Side-chain replacements in a nanobody against thiamine-phosphate synthase

The target was thiamine-phosphate synthase, an enzyme of vitamin B1 synthesis, from a gammaproteobacterium. The binder was a nanobody. All structures and binding outcomes here came from computer prediction, and none was measured in an experiment.

Target sequence: MNLKGIYAITDDALLAERNIAEVIESVLQAGISMLQYRGKSGSKSLKLEQSSEILDLCQLYDVPLIINDDLPLCKTIGAHGIHLGDEDENLQEARLRLGNEAIIGVTCHSSLQAAIAAEEAGADYIAFGRFYPSKTKPEAPKAHIHILREAQAMLSVPIVAIGGINAENGAALITAGADMLAVVHSVFGTSEISANTKRLVDLFRP

Starting nanobody: QVQLVESGGGLVQAEGSLRLSCLVSGDVDFNAMMGWYRQAPGKQREFVARISRDGSLLYADSVRGRFTISKDNSKKTLYLQMGSLQPEDTAVYYCRLVDDEEYWGQGTQVTVSS

A model of the two together, with the target as the first chain:
């Protein structure tokens, strides 16, 4: 699995008054490399319907769909993987229930030691953040850009950078060692989703 | 208890047509998202066609223009009209409904001979 490129992450509030299928298809057509469904609000049935609809689209575009936190949902719909936070379910349990082909990612914030431990435990990618000011999580601890170079030297798994990333500041993170840029607001919080997503995707073009 | 029962499969020559039906019974919202999926031997189950809750349609690229998904709310039946069938369409076809829970049928075999 070569995880490189833009990793778009959904947000319930940013999608609330939009046609989710049209938005997701526009983002997929723009050339993202991975998509995370992050359903924090809403009923169980709404999450099941939304993630199922998104999974169908992801399959059409051959883009992995990652479920945030919710192991039962991930297994039920047969999504490609799961993303776990430092407060979430055990990585070992997720691997046992999802199998060896599932993509499992882990939030490591600003801790290189946590990333090393996550890789040793079998994570398929690790995520550092927050690198820039973020409207979504304004009080999240900062990660300093040098952690990316250190992690690149020590880890074999892909490195994901997240937090306040846009088309103007993302190139620095790629240069520093990020394999993927995870983005919420710069993709879903704009009226020009397709154009802005393409600008982000273009950061990975030679 | 919710049940999805597929019918209409069978053996057909290439370029032929079949119409699959999926009868839904039990206490379920028939306006829910419904779709067709298929699994060929040795392959993973794959998406074929879907009707979303708002009535919008989605088709896999491999079937676009040849298959038509539709439903009849009064009969609680989902349909897949399959035209211009090719040997690559050979698979077990499954009906799916996503309401408060995910429901699958037992599948119906479609075999396309050359």
């Amino acid at each position: 699995m070569n995880l490189k490129g833009i990793y778009a992450i959904t947000d319930d509030a940013l999608l609330a008054e939009r046609n989710i299928a049209e938005v997701i298809e526009s983002v997929l057509q723009a050339g993202i490399s991975m998509l995370q469904y992050r359903g924090k609000s809403g009923s169980k049935s709404l999450k099941l319907e939304q993630s199922s609809e998104i999974l169908d689209l992801c399959q059409l575009y051959d883009v992995p769909l990652i479920i945030n936190d919710d192991l039962p949902l991930c297994k039920t719909i047969g999504a490609h993987g799961i993303h776990l936070g430092d407060e979430d379910e055990n990585l070992q349990e997720a691997r046992l229930r999802l199998g060896n082909e599932a993509i499992i990612g882990v939030t490591c914030h600003s801790s290189l030691q946590a990333a090393i431990a996550a890789e040793e435990a079998g994570a398929d990618y690790i995520a550092f953040g927050r690198f820039y000011p973020s409207k979504t999580k304004p009080e999240a601890p900062k990660a300093h850009i040098h952690i990316l170079r250190e992690a690149q030297a020590m880890l074999s798994v892909p490195i994901v950078a997240i937090g306040g990333i846009n088309a103007e500041n993302g190139a620095a993170l790629i240069t520093a060692g990020a394999d993927m840029l995870a983005v919420v607001h710069s993709v879903f919080g704009t009226s020009e989703i397709s154009a802005n997503t393409k600008r982000l995707v273009d950061l990975f073009r030679p | 208890q919710v049940q999805l029962v597929e019918s209409g499969g069978g053996l057909v020559q290439a370029e032929g047509s079949l119409r699959l039906s999926c009868l839904v019974s039990g206490d379920v919202d028939f306006n829910a998202m419904m779709g067709w999926y298929r699994q060929a031997p040795g392959k993973q189950r794959e998406f074929v066609a879907r009707i979303s809750r708002d009535g919008s349609l989605l088709y896999a690229d491999s079937v676009r223009g040849r298959f038509t998904i539709s439903k009849d709310n009064s009969k609680k039946t989902l349909y897949l009209q399959m035209g211009s069938l090719q040997p690559e369409d050979t698979a077990v076809y499954y009906c799916r409904l996503v309401d408060d829970e995910e429901y699958w049928g037992q599948g119906t075999q479609v075999t396309v001979s050359s």

The site was mostly helical. One target helix presented the acidic E49, E53 and D56 among S45, L48, S52, L57 and L60, with T76 nearby on another helix. Numbering is sequential along each chain, not by an antibody scheme. Every replacement was made in the nanobody's best version so far, called the template.

The first design changed R to P at position 53 in CDR2 and D to E at position 99 in CDR3. R53 had formed a salt bridge with target E49, while D99 had grazed target S45 and L48. With these replacements, binding would probably be severely compromised. No reliable pose emerged. Proline removes the charge and restricts the backbone, though E99 may also have contributed.

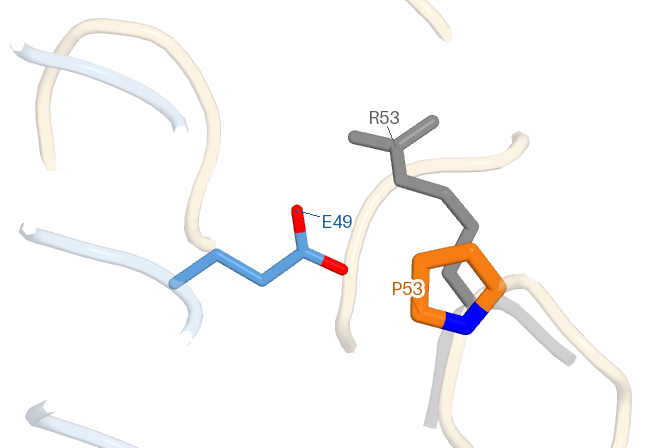
R to P at position 53 beside target E49, with the old side chain gray, the new one orange and target residues blue. Throughout, dashed lines are the polar contacts of just the one model drawn; the description keeps to bonds found in a majority of the models.

Next came D to A at position 99 and E to D at position 101, where the old residues had brushed target L48 and, for D99, S45. Of template and variant, the better predicted binder was the variant, which became the template. Both positions stayed peripheral, but binder V98 now rested against target S52. Shedding a negative charge near an acidic helix may have helped, although neither replacement was tested alone.

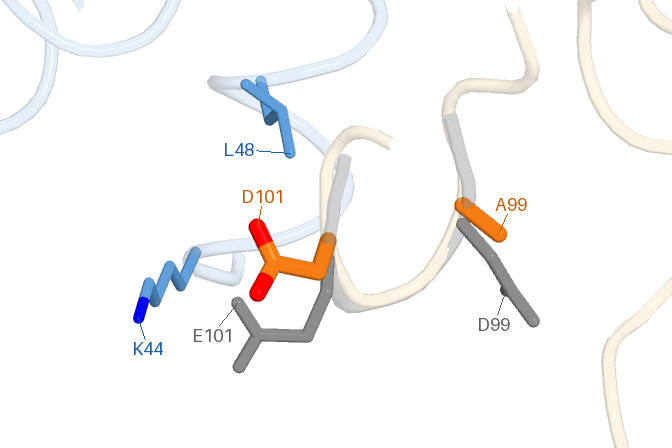
D to A at position 99 and E to D at position 101, with target K44 and L48.

The following design changed R to D at position 53, the partner of target E49, and E to Q at position 102, which had lain against target T76. Predicted binding was greatly impaired. Q102 added a hydrogen bond to the T76 backbone, but D53 put a negative charge beside E49, and binder V98 lost target S52. Repulsion plausibly outweighed the new bond.

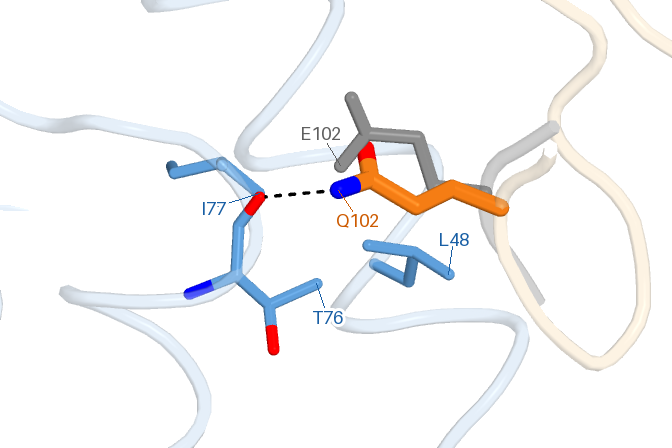
E to Q at position 102, with target L48, T76 and I77.

Another design changed A to G at position 99, at the fringe of target S45 and L48, and E to K at position 102, against target T76. The computed outcome was a large loss of binding. The model found no dependable pose, leaving no contacts to explain it.

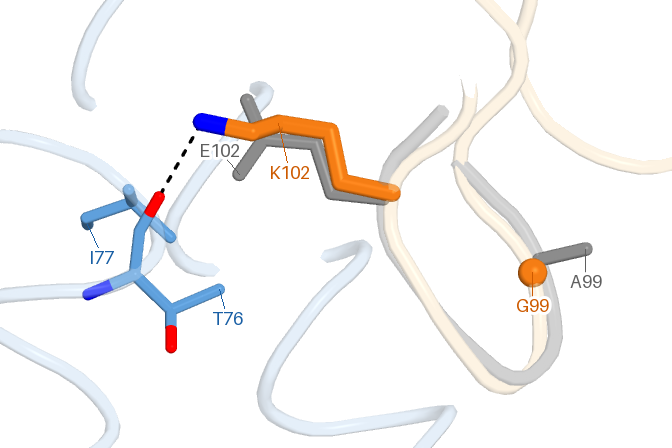
E to K at position 102 and A to G at position 99, with target T76 and I77.

Then came M to H at position 33 in CDR1 and Y to L at position 59 in CDR2. M33 had packed against target S52 and E53, and Y59 had skimmed target L60. As a result, much predicted affinity was lost. H33 hydrogen-bonded to target D56 and, through its backbone, to E49, while binder R53 stopped packing against E49. The added bonds may not have repaid that disturbance, or losing Y59 may have been costly.

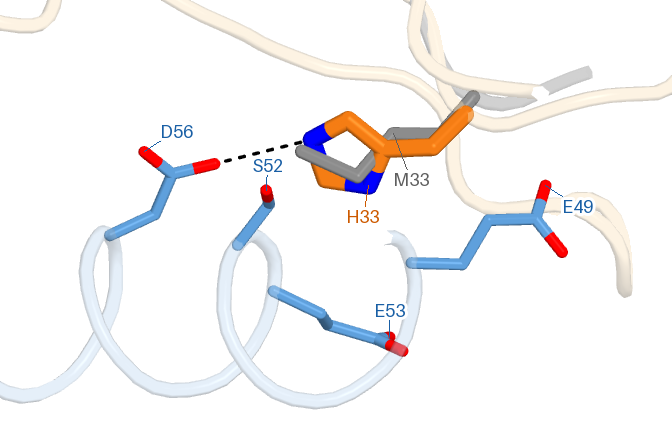
M to H at position 33, with target E49, S52, E53 and D56.

The next design changed M to L at position 33, over target S52 and E53, and M to Q at position 34, which had no stable target contact. It was predicted to bind about as tightly as the template, which was retained. L33 kept the old contacts and reached target E49, binder R50 gained a salt bridge to target E53, and Q34 stayed off the interface. Leucine seemed a workable hydrophobic substitute.

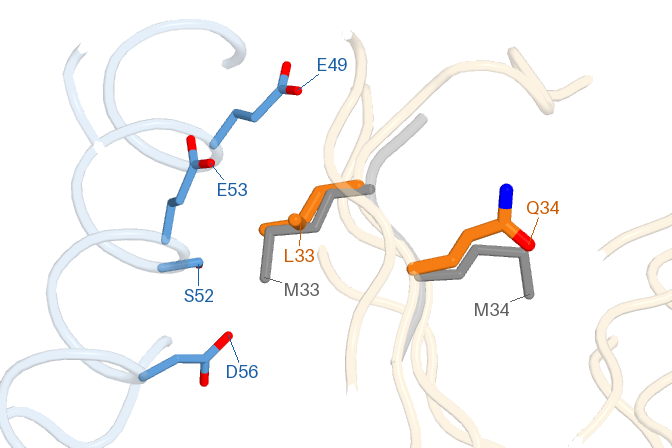
M to L at position 33 and M to Q at position 34, with target E49, S52, E53 and D56.

L to Y at position 58 was paired with D to L at position 100. L58 had nestled against target L57 and L60, whereas D100 had only brushed target S45 and L48. This pair would probably weaken binding badly. No trustworthy pose resulted, perhaps because tyrosine was a poor fit for the small leucine patch.

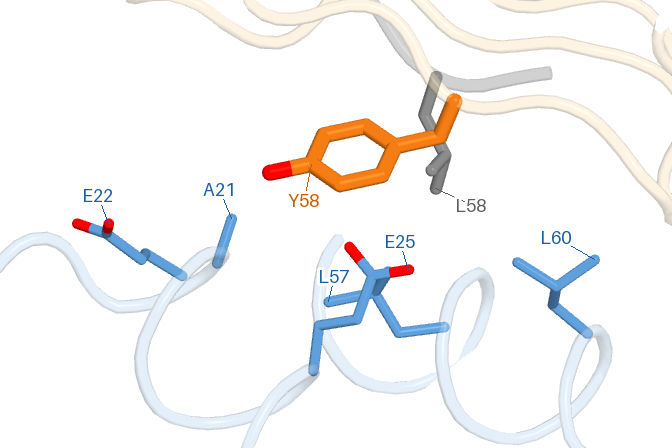
L to Y at position 58, with target A21, E22, E25, L57 and L60.

Y to S at position 59 came with A to E at position 99, both in light contact, with target L60 and with target S45 and L48 respectively. Of the two, the template was by far the better predicted binder. Those light contacts persisted, but binder R53 no longer packed against target E49, nor V98 against target S52. The restored negative charge or the missing aromatic ring may have acted indirectly.

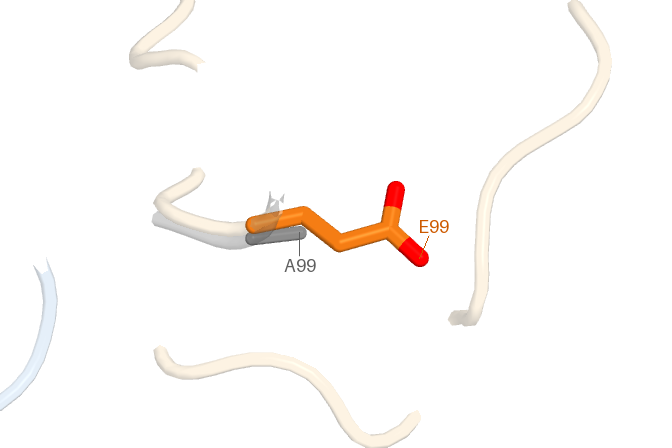
A to E at position 99, with no target residue near enough to draw.

The next replacements were R to L at position 50 and E to N at position 102. R50 had a salt bridge to target D56 and a hydrogen bond to the target E53 backbone, and E102 had rested on target T76. Modelled binding was heavily impaired, with no convincing pose. Leucine cannot make polar bonds with these acids, a likely cost.

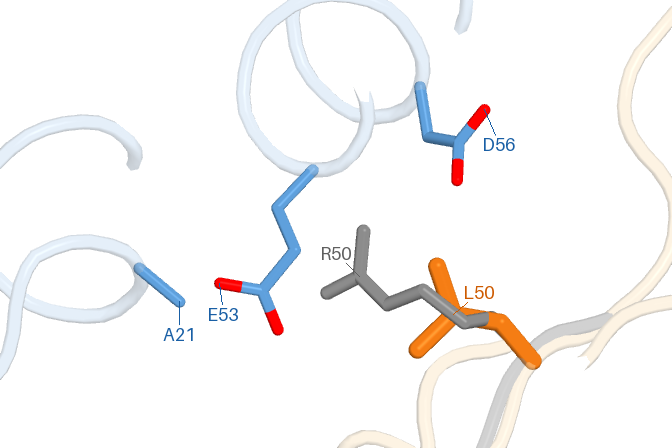
R to L at position 50, overlaid on the earlier pose, with target A21, E53 and D56.

Another design changed L to S at position 58, on target L57 and L60, and R to G at position 96, which had bonded to target S52 and formed a salt bridge with D56. The outcome was a steep predicted loss of binding. The pose became uncertain, plausibly because a hydrophobic contact and a charge pair were removed together.

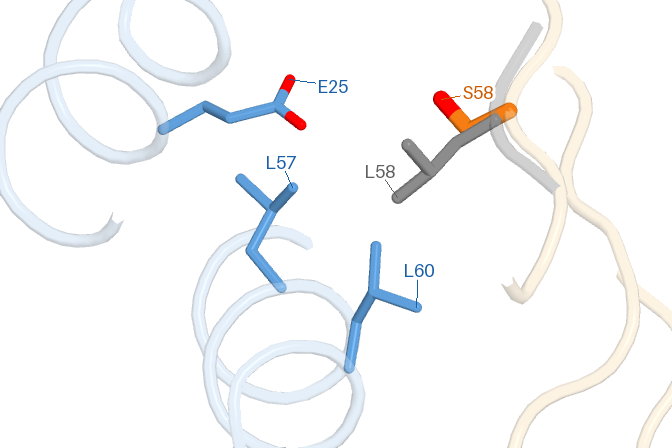
L to S at position 58, overlaid on the earlier pose, with target E25, L57 and L60.

S to T at position 52 was combined with L to H at position 58. Binder S52 had hydrogen-bonded to target E53, and L58 had covered target L57 and L60. As a result, expected affinity fell sharply, and the model could not place the nanobody reliably. Like tyrosine and serine, histidine may have been too polar for the leucine patch, though each came with a second replacement.

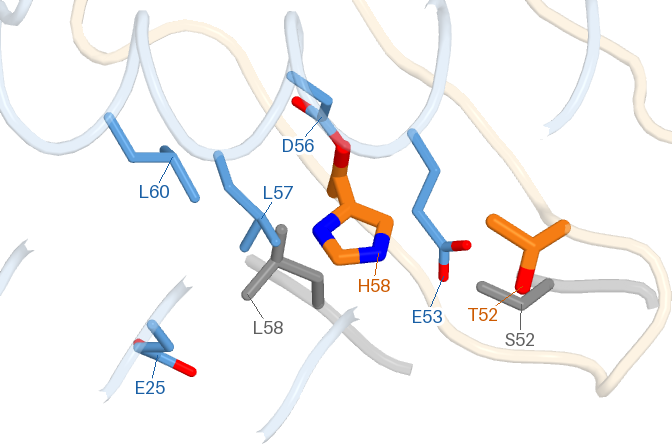
L to H at position 58 and S to T at position 52, with target E25, E53, D56, L57 and L60.

The following design changed A to G at position 32, which had no lasting target contact, and M to L at position 33, against target S52 and E53. It was a tighter predicted binder and became the template. G32 grazed target E49, L33 kept the packing, and binder R50 again gained a salt bridge to target E53. Since L33 with Q34 had been neutral, either G32 helped, perhaps by letting the loop settle, or Q34 had masked a benefit.

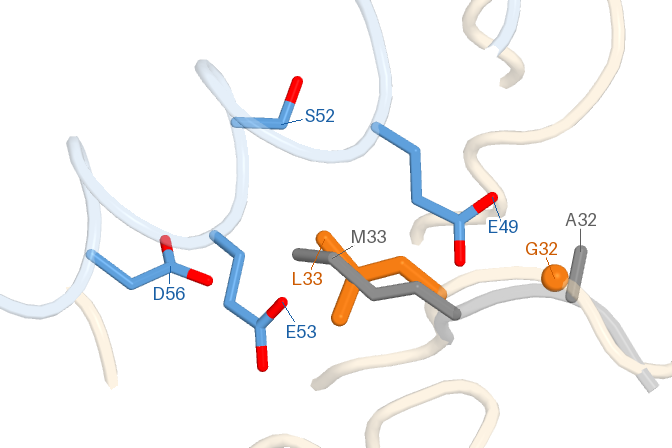
M to L at position 33 and A to G at position 32, with target E49, S52, E53 and D56.

Then came R to N at position 53, the salt-bridge partner of target E49, and Y to L at position 59, at the edge of target L60. These replacements would probably leave binding far weaker. N53 offered E49 a hydrogen bond instead, and L59 still skimmed L60. The lost charge may have mattered, but every design that replaced Y59 also fared poorly.

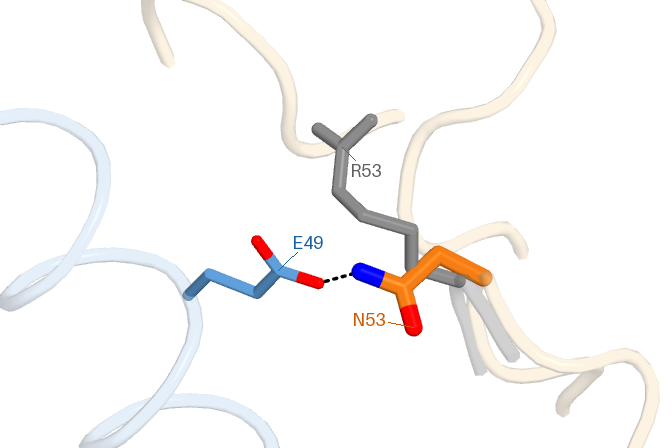
R to N at position 53, with target E49.

F to M at position 30 was paired with E to V at position 102. F30 had no steady partner, and E102 by now only brushed target L48, T76 and I77. Of the two, the variant was the better predicted binder, and it became the template. V102 packed against T76, M30 stayed off the interface, and binder Y37 lost its packing on target D56. Valine plausibly suited this largely nonpolar corner, though M30 may have contributed indirectly.

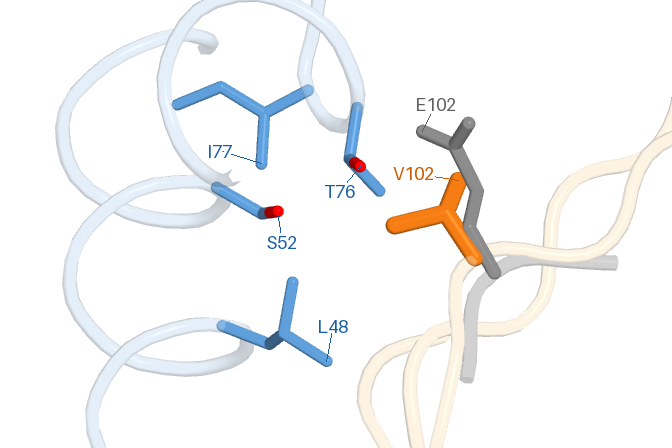
E to V at position 102, with target L48, S52, T76 and I77.

The next design changed R to N at position 50 and R to Q at position 53. R50 had formed salt bridges with target E53 and D56, and R53 with target E49. Predicted binding was roughly preserved, and the template stayed. N50 hydrogen-bonded to D56, Q53 grazed E49, and the binder's L33 backbone bonded to E49, while binder S52 lost its bond to E53 and V98 left E49. The contacts do not fully explain this tolerance, but neither arginine appeared indispensable.

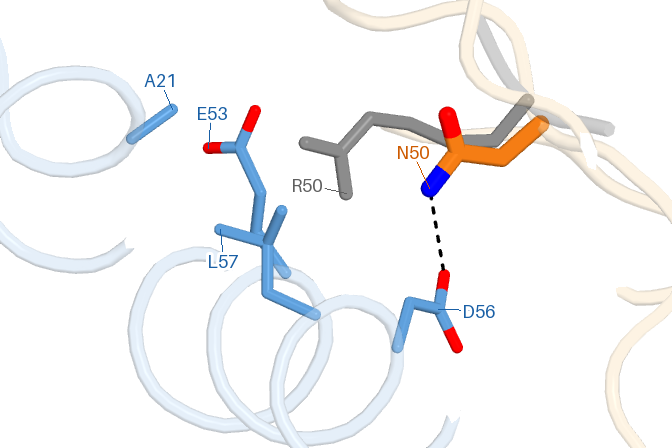
R to N at position 50, with target A21, E53, D56 and L57.

S to N at position 52 came with R to D at position 53, where the old residues had engaged target E53 and E49 respectively. The outcome was a large loss of computed binding, without a credible pose. As before, aspartate probably faced repulsion from E49.

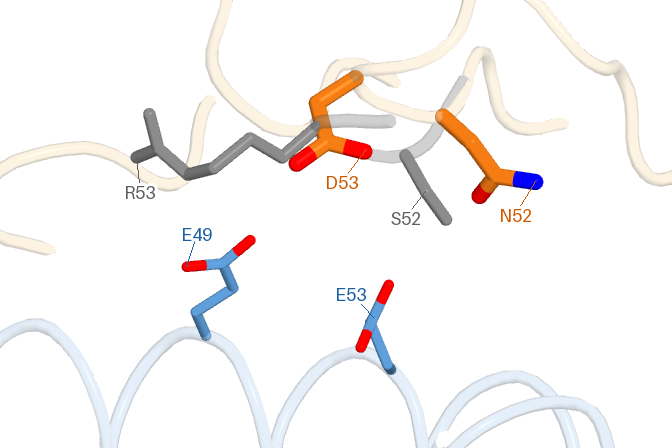
R to D at position 53 and S to N at position 52, with target E49 and E53.

Another design changed R to T at position 96, a salt-bridge partner of target D56, and D to Y at position 100, which had grazed target K44, S45 and L48. As a result, predicted affinity dropped steeply. Y100 packed against S45, but T96 made no stable contact. Binder R50 leaned onto D56 and lost its bond to the target E53 backbone, and R53 stopped packing on target E49. Losing R96 likely cost more than the tyrosine returned.

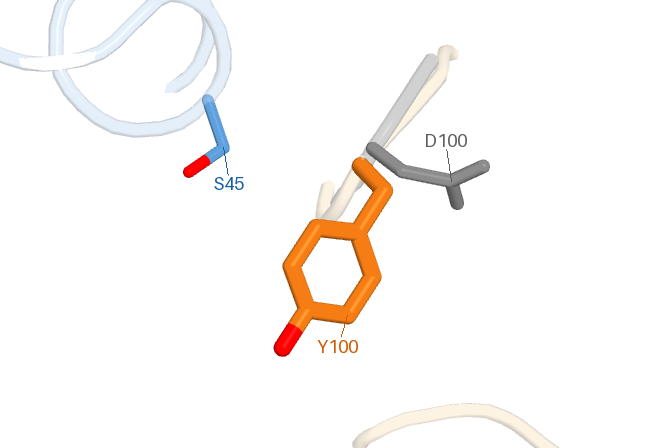
D to Y at position 100, with target S45.

The best design overall carried M30, G32, L33, A99, D101 and V102. It had a confidently modelled interface and was predicted to bind far better than the starting nanobody.

Final nanobody: QVQLVESGGGLVQAEGSLRLSCLVSGDVDMNGLMGWYRQAPGKQREFVARISRDGSLLYADSVRGRFTISKDNSKKTLYLQMGSLQPEDTAVYYCRLVADDVYWGQGTQVTVSS

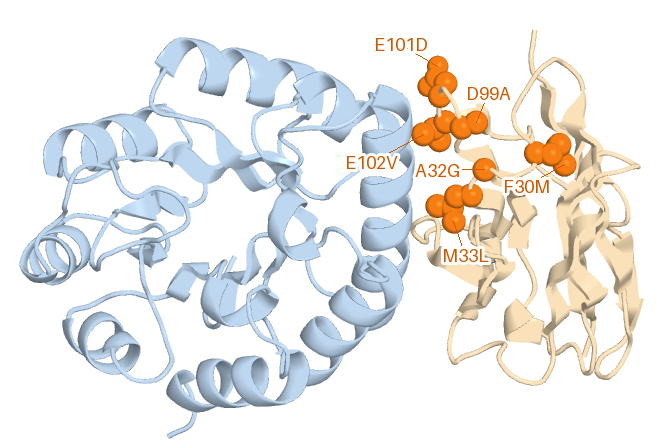
The whole final complex, with the target pale blue, the nanobody pale orange and side chains that differ from the start as orange spheres.

The predictions favored a binder that met the target's acidic helix with positive or hydrogen-bonding side chains. Binder R96 and R50 paired with target D56, supported by a hydrogen bond from Y37 and packing from F47. Binder R50 and S52 held target E53, and R53 faced target E49. Asparagine at 50 with glutamine at 53 was tolerated, whereas designs replacing R96 were not.

Around this core, the predictions favored medium-sized aliphatic side chains: L33 on target S52 and E53, L58 on target L57 and L60, V98 on target L48, E49 and S52, and V102 on target T76. They disfavored aspartate or proline at binder position 53, leucine at 50, polar residues at 58, glutamate at 99, and replacing S52 or Y59. Because replacements always came in pairs, these preferences remain inferences.